The target, phosphoribosyl-ATP pyrophosphatase from Leifsonia xyli subsp. xyli: MKTFDDLFAELSEKAATRPEGSGTVRELDAGVHSIGKKIVEEAAEVWMAAEHESDEAFAEEASQLIYHLQVMMLAKGLTLADVYRHL

The starting antibody Fv: VH: EVQLVESGAEVKKPGSSVKVSCKASGGIFNYNMYSWVRQAPGQGLEWMGRIMAGNGDTRYAQKFQGRVTITADESTSTAYMELSSLRSEDTAVYYCAREVVLSYLTAFAEWGQGTTVTVSS VL: QSALTQPASVSGSLGQSVTISCTGTSSDFGDELYASWYQQHPGKAPNLMIYDTNRASGVSNRFSGSKSGNTASLTISGLQAEDEADYYCSSNPGSNTSVFGGGTKLTVL

Here is the predicted structure of the unmutated complex.
């Protein structure tokens, strides 16, 4: 089972090693504006799933929001510590 | 896999400025963080600052705030560090490095060969 | 005067083990110090060896990283002549910046 920390470690490694064909690398290279649009899109899907869809659909959309948020953290050069100290 | 090649050695007079370049190859320039680290003769490593190449965000060490400017040129895949109001104590080797986020820390994954800057009258 | 403190020098004999420490404060680094370690031979650029407790790609398993509270440690086992170098730790204090320790000269006897 992959945690928030486990996912970030995976994405950090992809950002650092830049494997061929990585969707994460493509999204990082697209930049903060493009990633921000993905975040807003997924936040809307999470909300609609909470209002109108199954718990499974909500969980899937929530996982996608988490993913794009972590890609944005990497695009901004932020570590887990930079975010968690505000929790 | 990213390679960093720095500009050649420089000799400067006190009070002048120096601008060191760092050309990146083997990766996509606009995502990476590029840091500048200097080392005076016989001394340790000293982090000066970084830039997020894709959006131009910079962060500088307090010691250099006001004297250092780090920039990036996406069209040439080149980062730059300019240090103004040079003094003899600024004589050092200046390294660029690709700085990467690795969960709870950042690390300097690839390093340029270093640029020697000598400040003397 | 770095936020990270390293001993100025350490020494060890061929085939032995040596440990280099790197210590910060909780005000700068919180409850745990997450450090990276760099080896620098004379006249060369530094080279990443360890990030937190992981070895960088291609680094010998003779190098290991550990931590306890605000102290990170680099341990080099089976000392070889080529291990003689300067070693630096680095970490990120709470202002989203990077710092290096003062460095440790390793002498192989």
């Amino acid at each position: 089972m992959k945690t928030f920390d486990d996912l970030f470690a995976e994405l950090s490694e992809k950002a650092a090693t830049r494997p061929e064909g990585s969707g994460t690398v493509r999204e990082l290279d697209a930049g903060v504006h493009s990633i921000g649009k993905k975040i807003v899109e997924e936040a809307a899907e999470v909300w609609m799933a909470a209002e109108h869809e199954s718990d499974e659909a909500f969980a899937e959309e929530a996982s996608q929001l988490i993913y794009h948020l972590q890609v944005m953290m990497l695009a901004k050069g932020l570590t887990l510590a930079d975010v968690y100290r505000h929790l | 896999e990213v390679q960093l090649v720095e500009s050649g050695a420089e000799v400067k007079k006190p009070g002048s400025s120096v601008k060191v370049s760092c050309k990146a190859s083997g990766g996509i320039f606009n995502y990476n963080m590029y840091s500048w680290v200097r080392q005076a003769p016989g001394q340790g490593l000293e982090w000066m600052g970084r830039i997020m190449a894709g959006n131009g965000d910079t962060r500088y060490a307090q010691k250099f705030q006001g004297r250092v400017t780090i920039t990036a040129d996406e069209s040439t895949s080149t980062a730059y560090m300019e240090l103004s109001s040079l003094r003899s104590e600024d004589t050092a080797v200046y390294y660029c490095a690709r700085e990467v986020v690795l969960s709870y820390l950042t690390a300097f994954a690839e390093w340029g060969q270093g640029t020697t800057v000598t400040v003397s009258s | 005067q770095s936020a990270l403190t390293q001993p100025a020098s350490v020494s060890g004999s061929l085939g032995q083990s040596v440990t280099i420490s790197c210590t910060g404060t909780s005000s700068d680094f919180g409850d745990e110090l997450y450090a990276s370690w760099y080896q620098q031979h004379p006249g060369k650029a530094p080279n990443l060896m360890i990030y937190d407790t992981n070895r960088a790609s291609g680094v010998s398993n003779r190098f290991s990283g550990s931590k306890s509270g605000n102290t990170a440690s680099l341990t080099i086992s089976g000392l070889q002549a080529e291990d003689e170098a300067d070693y630096y730790c680095s970490s990120n204090p709470g202002s989203n910046t990077s710092v290096f320790g003062g460095g440790t000269k390793l002498t192989v006897l």

The site is largely helical and joins two regions of the target, Asp5 to Asp29 and Leu74 to Arg85, with loop residues at Arg18 and from Gly77 to Thr79. Numbering is sequential along each chain and follows no antibody scheme. All structures, and all verdicts on whether a mutation helps, harms or preserves binding, are computed rather than measured. Each variant is compared with its parent, the best design up to that point.

The first mutation is heavy-chain Ile28 to Ser, in CDR-H1, where the isoleucine rests against target Arg18. The variant is predicted to bind better and becomes the parent. Serine only grazes target Arg18 and Asp29, so a small polar group may suit these charged surroundings better than a hydrophobic one.

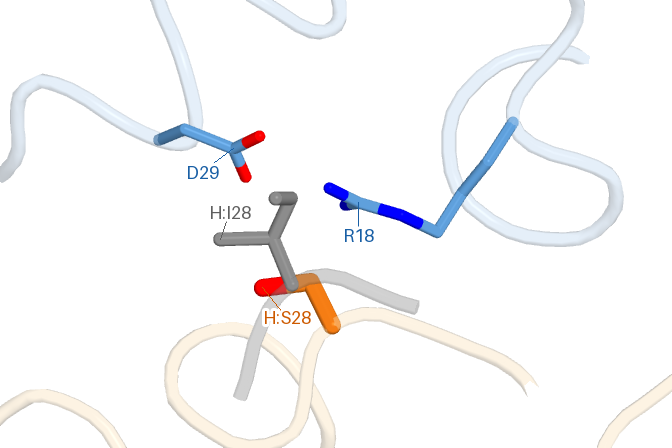
Heavy-chain Ile28 to Ser beside target Arg18 and Asp29, with the old side chain gray, the new one orange and target residues blue. Throughout, dashed lines are the polar contacts of just the one model drawn; the text follows the consensus of the predictions, so the two can differ.

In CDR-H3, heavy-chain Tyr104 to Ser replaces a residue that hydrogen-bonds to target Asp5 and lies against Asp5, Leu80, Ala81 and Tyr84. Predicted binding is far weaker. No reliable pose emerges, probably because serine cannot cover the surface that the ring occupies.

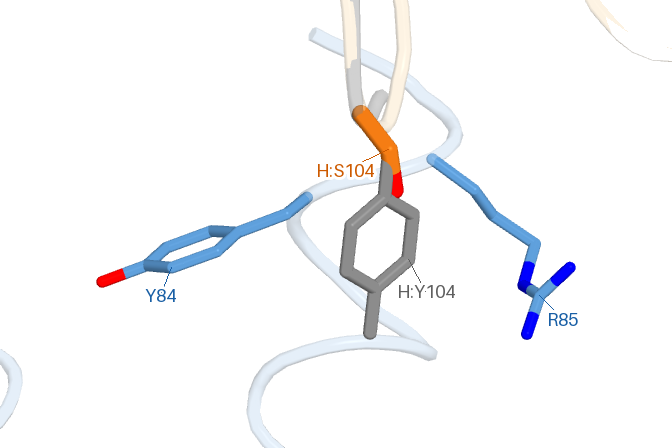
Heavy-chain Tyr104 to Ser, with the parent overlaid on the new pose, near target Tyr84 and Arg85.

Heavy-chain Ser28 to Tyr enlarges the side chain that grazes target Arg18 and Asp29. This variant underperforms in silico. The ring packs against both, but heavy-chain Met33 and Val101 lose contact with target Gly77 and Leu78, respectively, suggesting that bulk here displaces other parts of the interface.

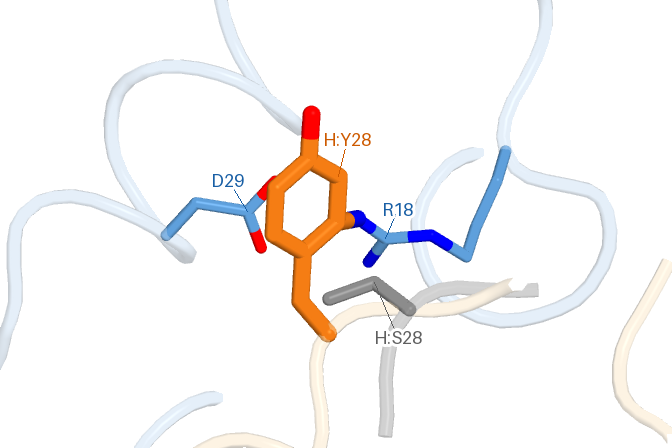
Heavy-chain Ser28 to Tyr, with target Arg18 and Asp29.

Heavy-chain Gly54 to Ser alters a CDR-H2 position with no persistent target contact. It comes out ahead in the prediction and is carried forward. The serine brushes target Ala75, while heavy-chain Leu102 gains contact with target Ser12. A small adjustment in fit may be responsible, though the contacts give no firm explanation.

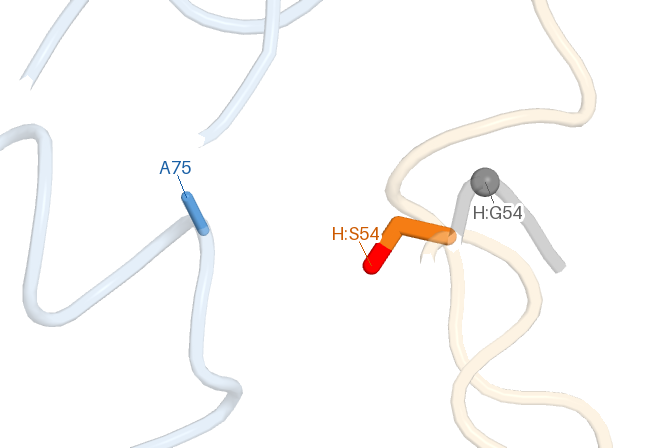
Heavy-chain Gly54 to Ser, with target Ala75.

In CDR-H1, heavy-chain Tyr31 to Val removes a residue that packs against target Ala15 and Leu28 and hydrogen-bonds to Arg18 and the Ala15 backbone. The variant falls far behind in the prediction. Valine touches target Leu28 and Asp29 but makes neither bond, and CDR-H3 loses its hold on target Ala16. The reach and hydroxyl of tyrosine may both matter.

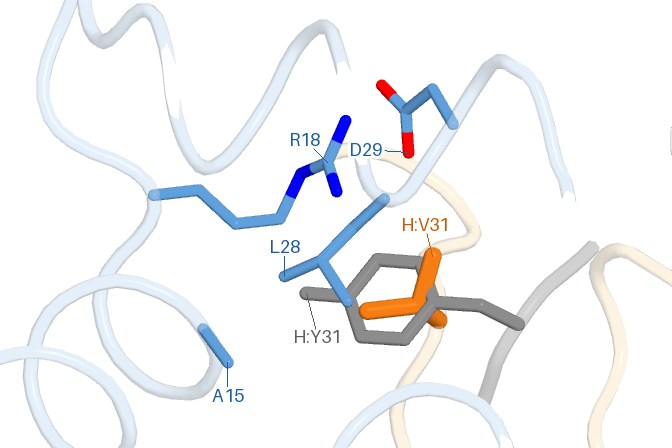
Heavy-chain Tyr31 to Val among target Ala15, Arg18, Leu28 and Asp29.

Heavy-chain Ser28 to Thr adds a methyl group to a residue that, in the current parent, lies against target Asp29. Predicted binding is essentially unchanged, and serine stays. Threonine hydrogen-bonds to target Arg18, consistent with either small hydroxyl-bearing residue fitting here.

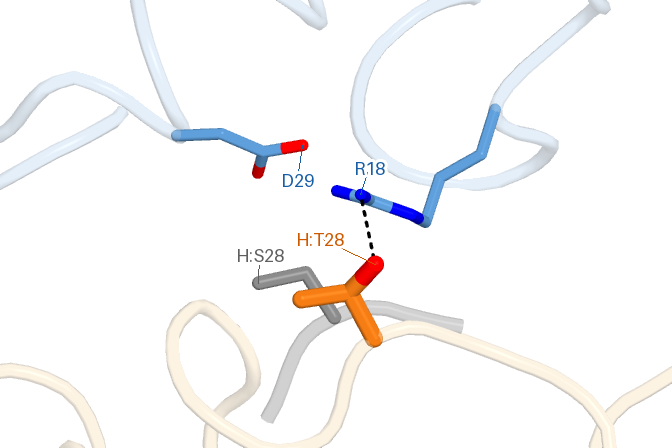
Heavy-chain Ser28 to Thr, with target Arg18 and Asp29.

Heavy-chain Leu102 to Arg introduces a charge into CDR-H3, where leucine meets target Ser12. The variant is predicted to bind far worse. It cannot be placed with confidence, perhaps because the long, charged side chain is hard to accommodate against the helix.

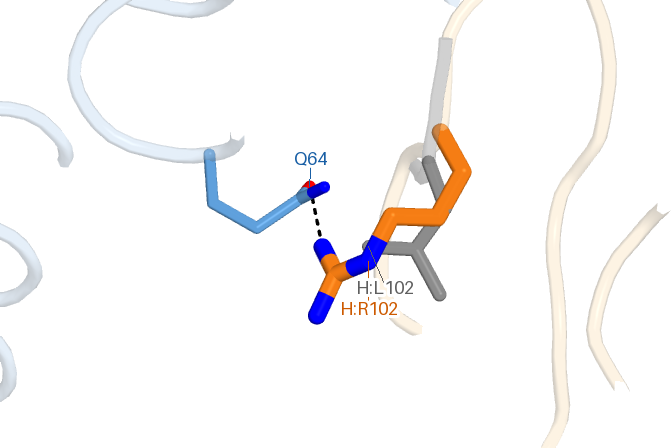
Heavy-chain Leu102 to Arg, with the parent overlaid on the new pose, near target Gln64.

Heavy-chain Ser103 to Gly strips the side chain from a CDR-H3 residue whose backbone hydrogen-bonds to target Ser12 and to the backbone of Leu80. It probably underperforms in silico. Both bonds survive, but heavy-chain Leu102 and Tyr104 lose some packing, which may reflect a more flexible loop.

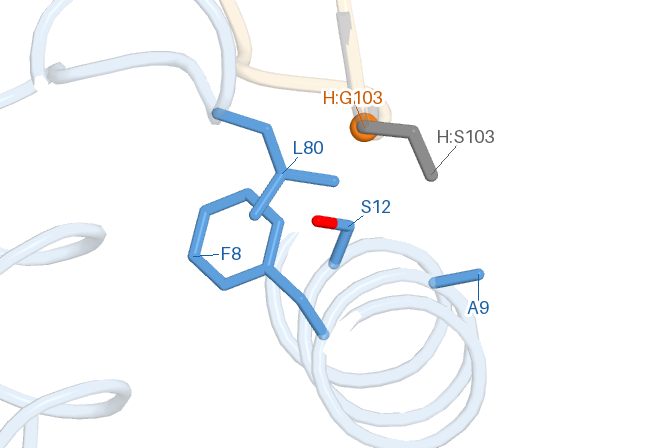
Heavy-chain Ser103 to Gly among target Phe8, Ala9, Ser12 and Leu80.

Further along CDR-H3, heavy-chain Thr106 to Tyr changes a residue in only light contact with target Thr79. Predicted binding is much weaker. No dependable pose is found, suggesting that even this marginal contact position lacks room for a ring or helps shape the loop.

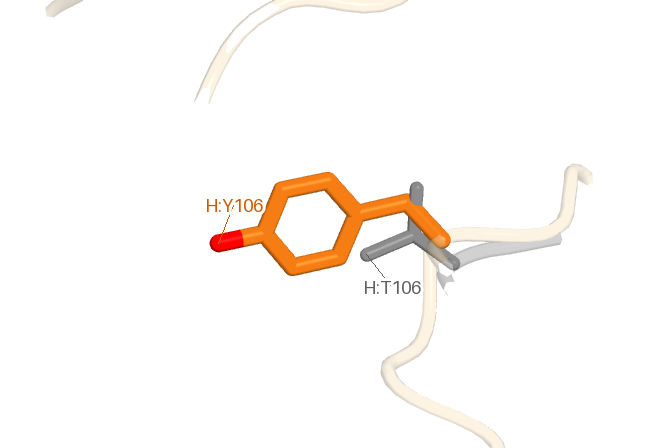
Heavy-chain Thr106 to Tyr, with the parent overlaid on the new pose and no target residue close enough to draw.

Heavy-chain Gly27 to Glu puts an acid in CDR-H1, where glycine just reaches target Arg18. The variant comes out behind in the prediction. Glutamate packs against that arginine and forms a salt bridge, while heavy-chain Ser103 loses its bond to target Ser12. The ion pair may not repay the loss of glycine's backbone freedom.

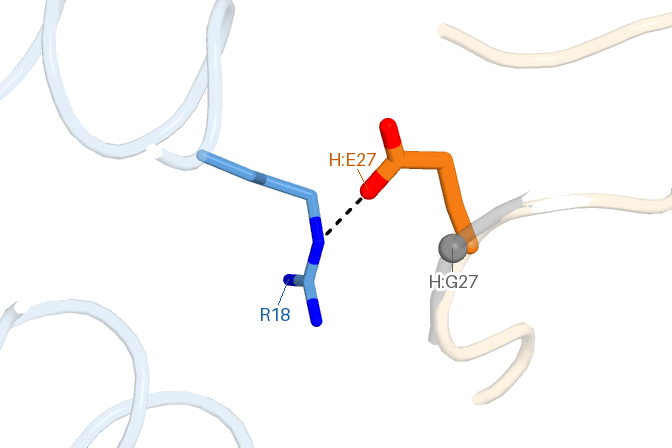
Heavy-chain Gly27 to Glu, with target Arg18.

In CDR-L3, light-chain Ser95 to Gln lengthens a residue that hydrogen-bonds to target Asp82. It is predicted to bind worse. Glutamine gives up that bond and merely skims target Arg85, so the shorter side chain seems better matched to the gap.

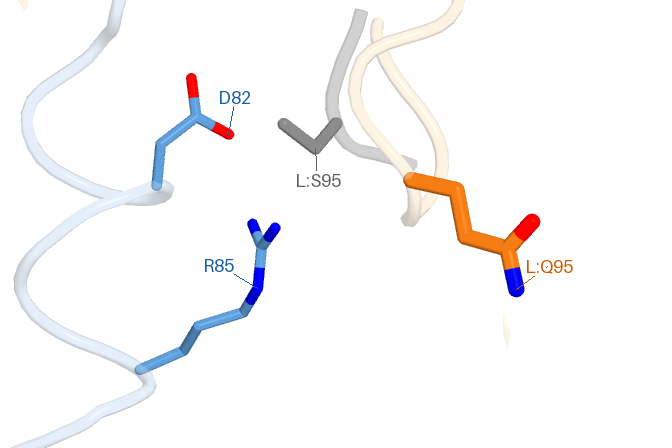
Light-chain Ser95 to Gln, with target Asp82 and Arg85.

Heavy-chain Tyr104 to Trp enlarges the ring that contacts target Asp5, Leu80, Ala81 and Tyr84. The variant underperforms by a wide margin in silico. It has no well-defined pose, which suggests that an aromatic group must also have a suitable size and shape.

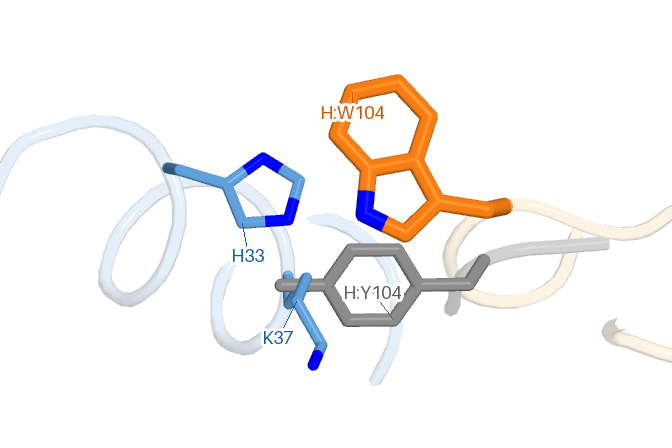
Heavy-chain Tyr104 to Trp, with the parent overlaid on the new pose, near target His33 and Lys37.

Heavy-chain Tyr31 to Leu places an aliphatic group where tyrosine engages target Ala15, Arg18 and Leu28. Predicted binding is weaker. Leucine packs against target Arg18, Val25, Leu28 and Asp29, and its backbone bonds to Arg18, but contact with Ala15 is gone. Its greater reach may explain why it costs less than valine.

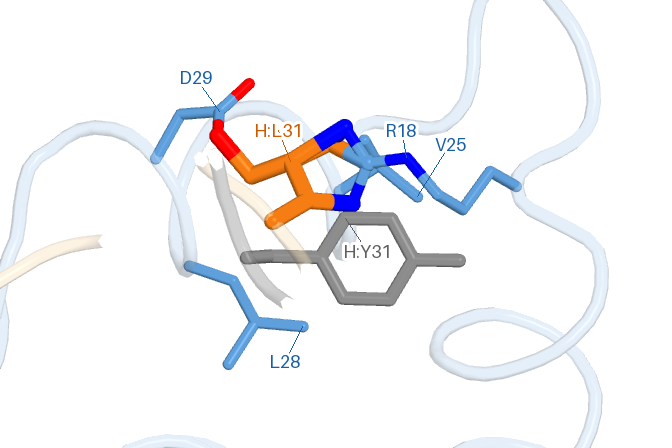
Heavy-chain Tyr31 to Leu, with the parent overlaid on the new pose, near target Arg18, Val25, Leu28 and Asp29.

Heavy-chain Ser28 to Ile restores the starting residue where serine touches target Asp29. The reversion comes out behind in the prediction. Isoleucine scarcely meets target Arg18 and Asp29, and CDR-H3 loses contacts with target Ala16 and Leu78, again pointing to a preference for a small polar residue.

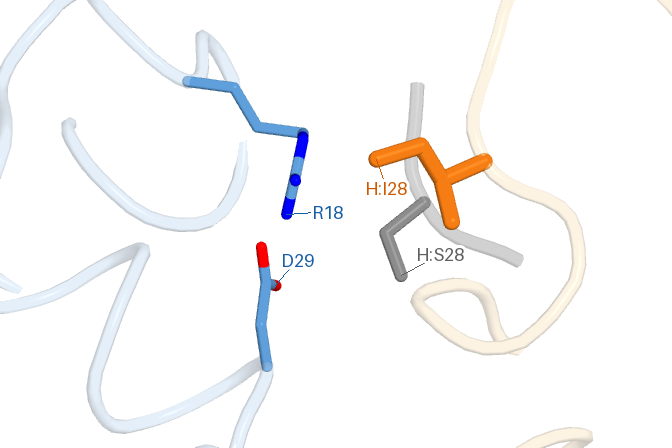
Heavy-chain Ser28 to Ile, with target Arg18 and Asp29.

Heavy-chain Tyr104 to Phe deletes the hydroxyl from the residue that hydrogen-bonds to target Asp5. This variant is predicted to bind worse. The ring still lies against target Asp5, Leu80, Ala81 and Tyr84, but the bond is lost. Alongside the serine and tryptophan results, this implies that the ring supports the pose and the hydroxyl adds to it.

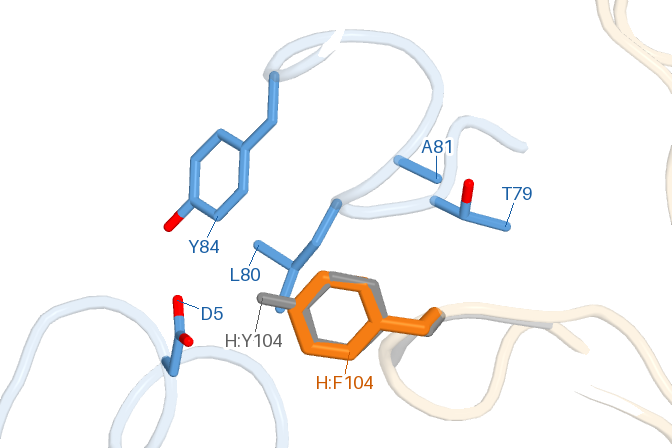
Heavy-chain Tyr104 to Phe among target Asp5, Thr79, Leu80, Ala81 and Tyr84.

Heavy-chain Val101 to His alters a CDR-H3 residue nestled among target Phe8, Leu74, Gly77, Leu78 and Thr79. Predicted binding is far weaker. No convincing complex results, plausibly because histidine is too large and polar for this mostly hydrophobic patch.

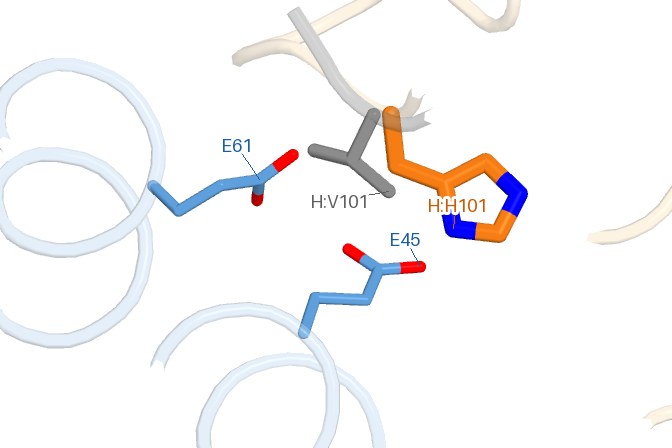
Heavy-chain Val101 to His, with the parent overlaid on the new pose, near target Glu45 and Glu61.

Heavy-chain Leu102 to Thr shortens the side chain resting on target Ser12. It falls well behind the parent in the prediction. Threonine makes only glancing contact with target Phe8, Ser12 and Thr79, and neighbouring CDR-H3 residues release target Ala16 and Leu78. Together with the arginine result, this suggests that leucine's nonpolar bulk helps seat the loop.

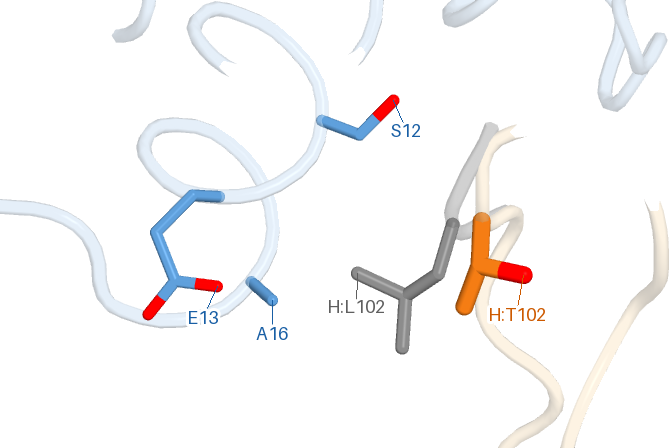
Heavy-chain Leu102 to Thr, with target Ser12, Glu13 and Ala16.

Heavy-chain Ser103 to Val adds branching where the backbone bonds to target Ser12 and Leu80. The variant underperforms severely in silico. Its pose is uncertain; since glycine preserves both bonds, valine may crowd the backbone's close approach.

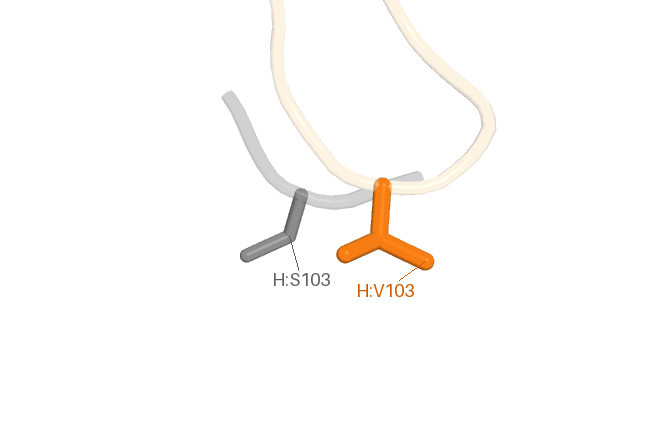
Heavy-chain Ser103 to Val, with the parent overlaid on the new pose and no target residue close enough to draw.

In CDR-H2, heavy-chain Met52 to Arg replaces a side chain lying against target Lys76. The variant outperforms its parent in silico and is retained. Arginine hydrogen-bonds to that lysine's backbone. Carbonyls at the end of a helix are often free to accept such bonds, which may explain why a positive residue suits a place beside lysine.

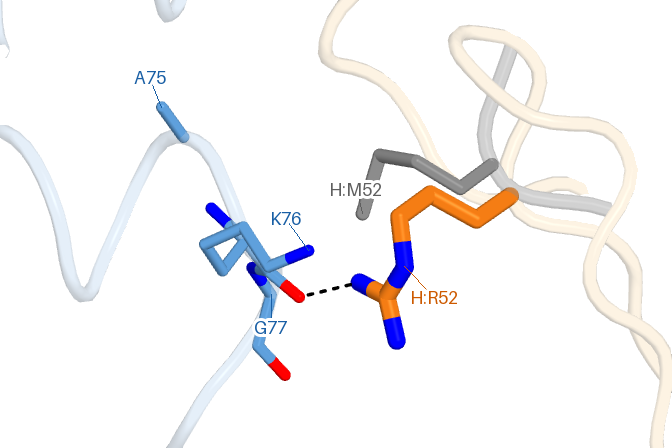
Heavy-chain Met52 to Arg, with target Ala75, Lys76 and Gly77.

The best design combines heavy-chain Ile28 to Ser, Gly54 to Ser and Met52 to Arg. It is predicted to bind far better than the starting Fv, with moderate confidence in the modelled interface.

Its sequence is: VH: EVQLVESGAEVKKPGSSVKVSCKASGGSFNYNMYSWVRQAPGQGLEWMGRIRASNGDTRYAQKFQGRVTITADESTSTAYMELSSLRSEDTAVYYCAREVVLSYLTAFAEWGQGTTVTVSS VL: QSALTQPASVSGSLGQSVTISCTGTSSDFGDELYASWYQQHPGKAPNLMIYDTNRASGVSNRFSGSKSGNTASLTISGLQAEDEADYYCSSNPGSNTSVFGGGTKLTVL

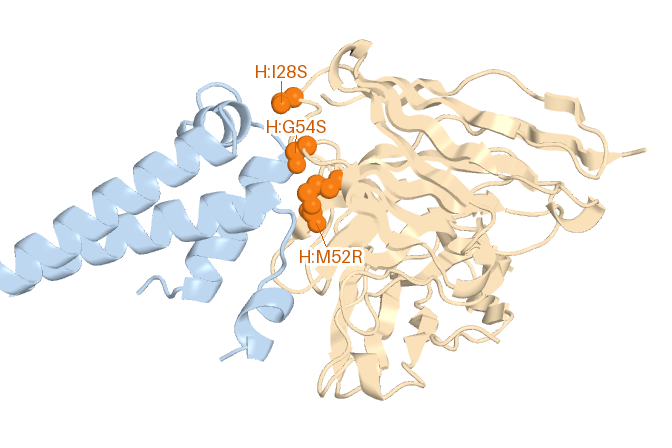
The whole final complex, with the target pale blue, the binder pale orange and side chains that differ from the start as orange spheres.

Against this target, the predictions favor an interface carried by a closely fitted CDR-H3. Heavy-chain Val101 supplies a compact hydrophobe near target Phe8 and Leu74, and heavy-chain Leu102 supplies nonpolar bulk against target Ser12 and Glu13. Heavy-chain Ser103 appears small enough to let its backbone bond to target Ser12 and Leu80, while heavy-chain Tyr104 offers a ring for the surface around target Leu80 and a hydroxyl for Asp5. In CDR-H1, heavy-chain Tyr31 is preferred over both aliphatic replacements.

Around this core, the predictions favor serine or threonine at heavy-chain position 28, serine at heavy-chain 54 and light-chain 95, and arginine at heavy-chain 52 to reach the backbone of target Lys76. They disfavor added bulk at heavy-chain positions 101, 103, 104 and 106, trimming the tyrosines at 31 and 104, arginine or threonine at 102, large or hydrophobic residues at 28, and glutamate at 27. A new local contact, even a salt bridge, does not by itself ensure stronger predicted binding.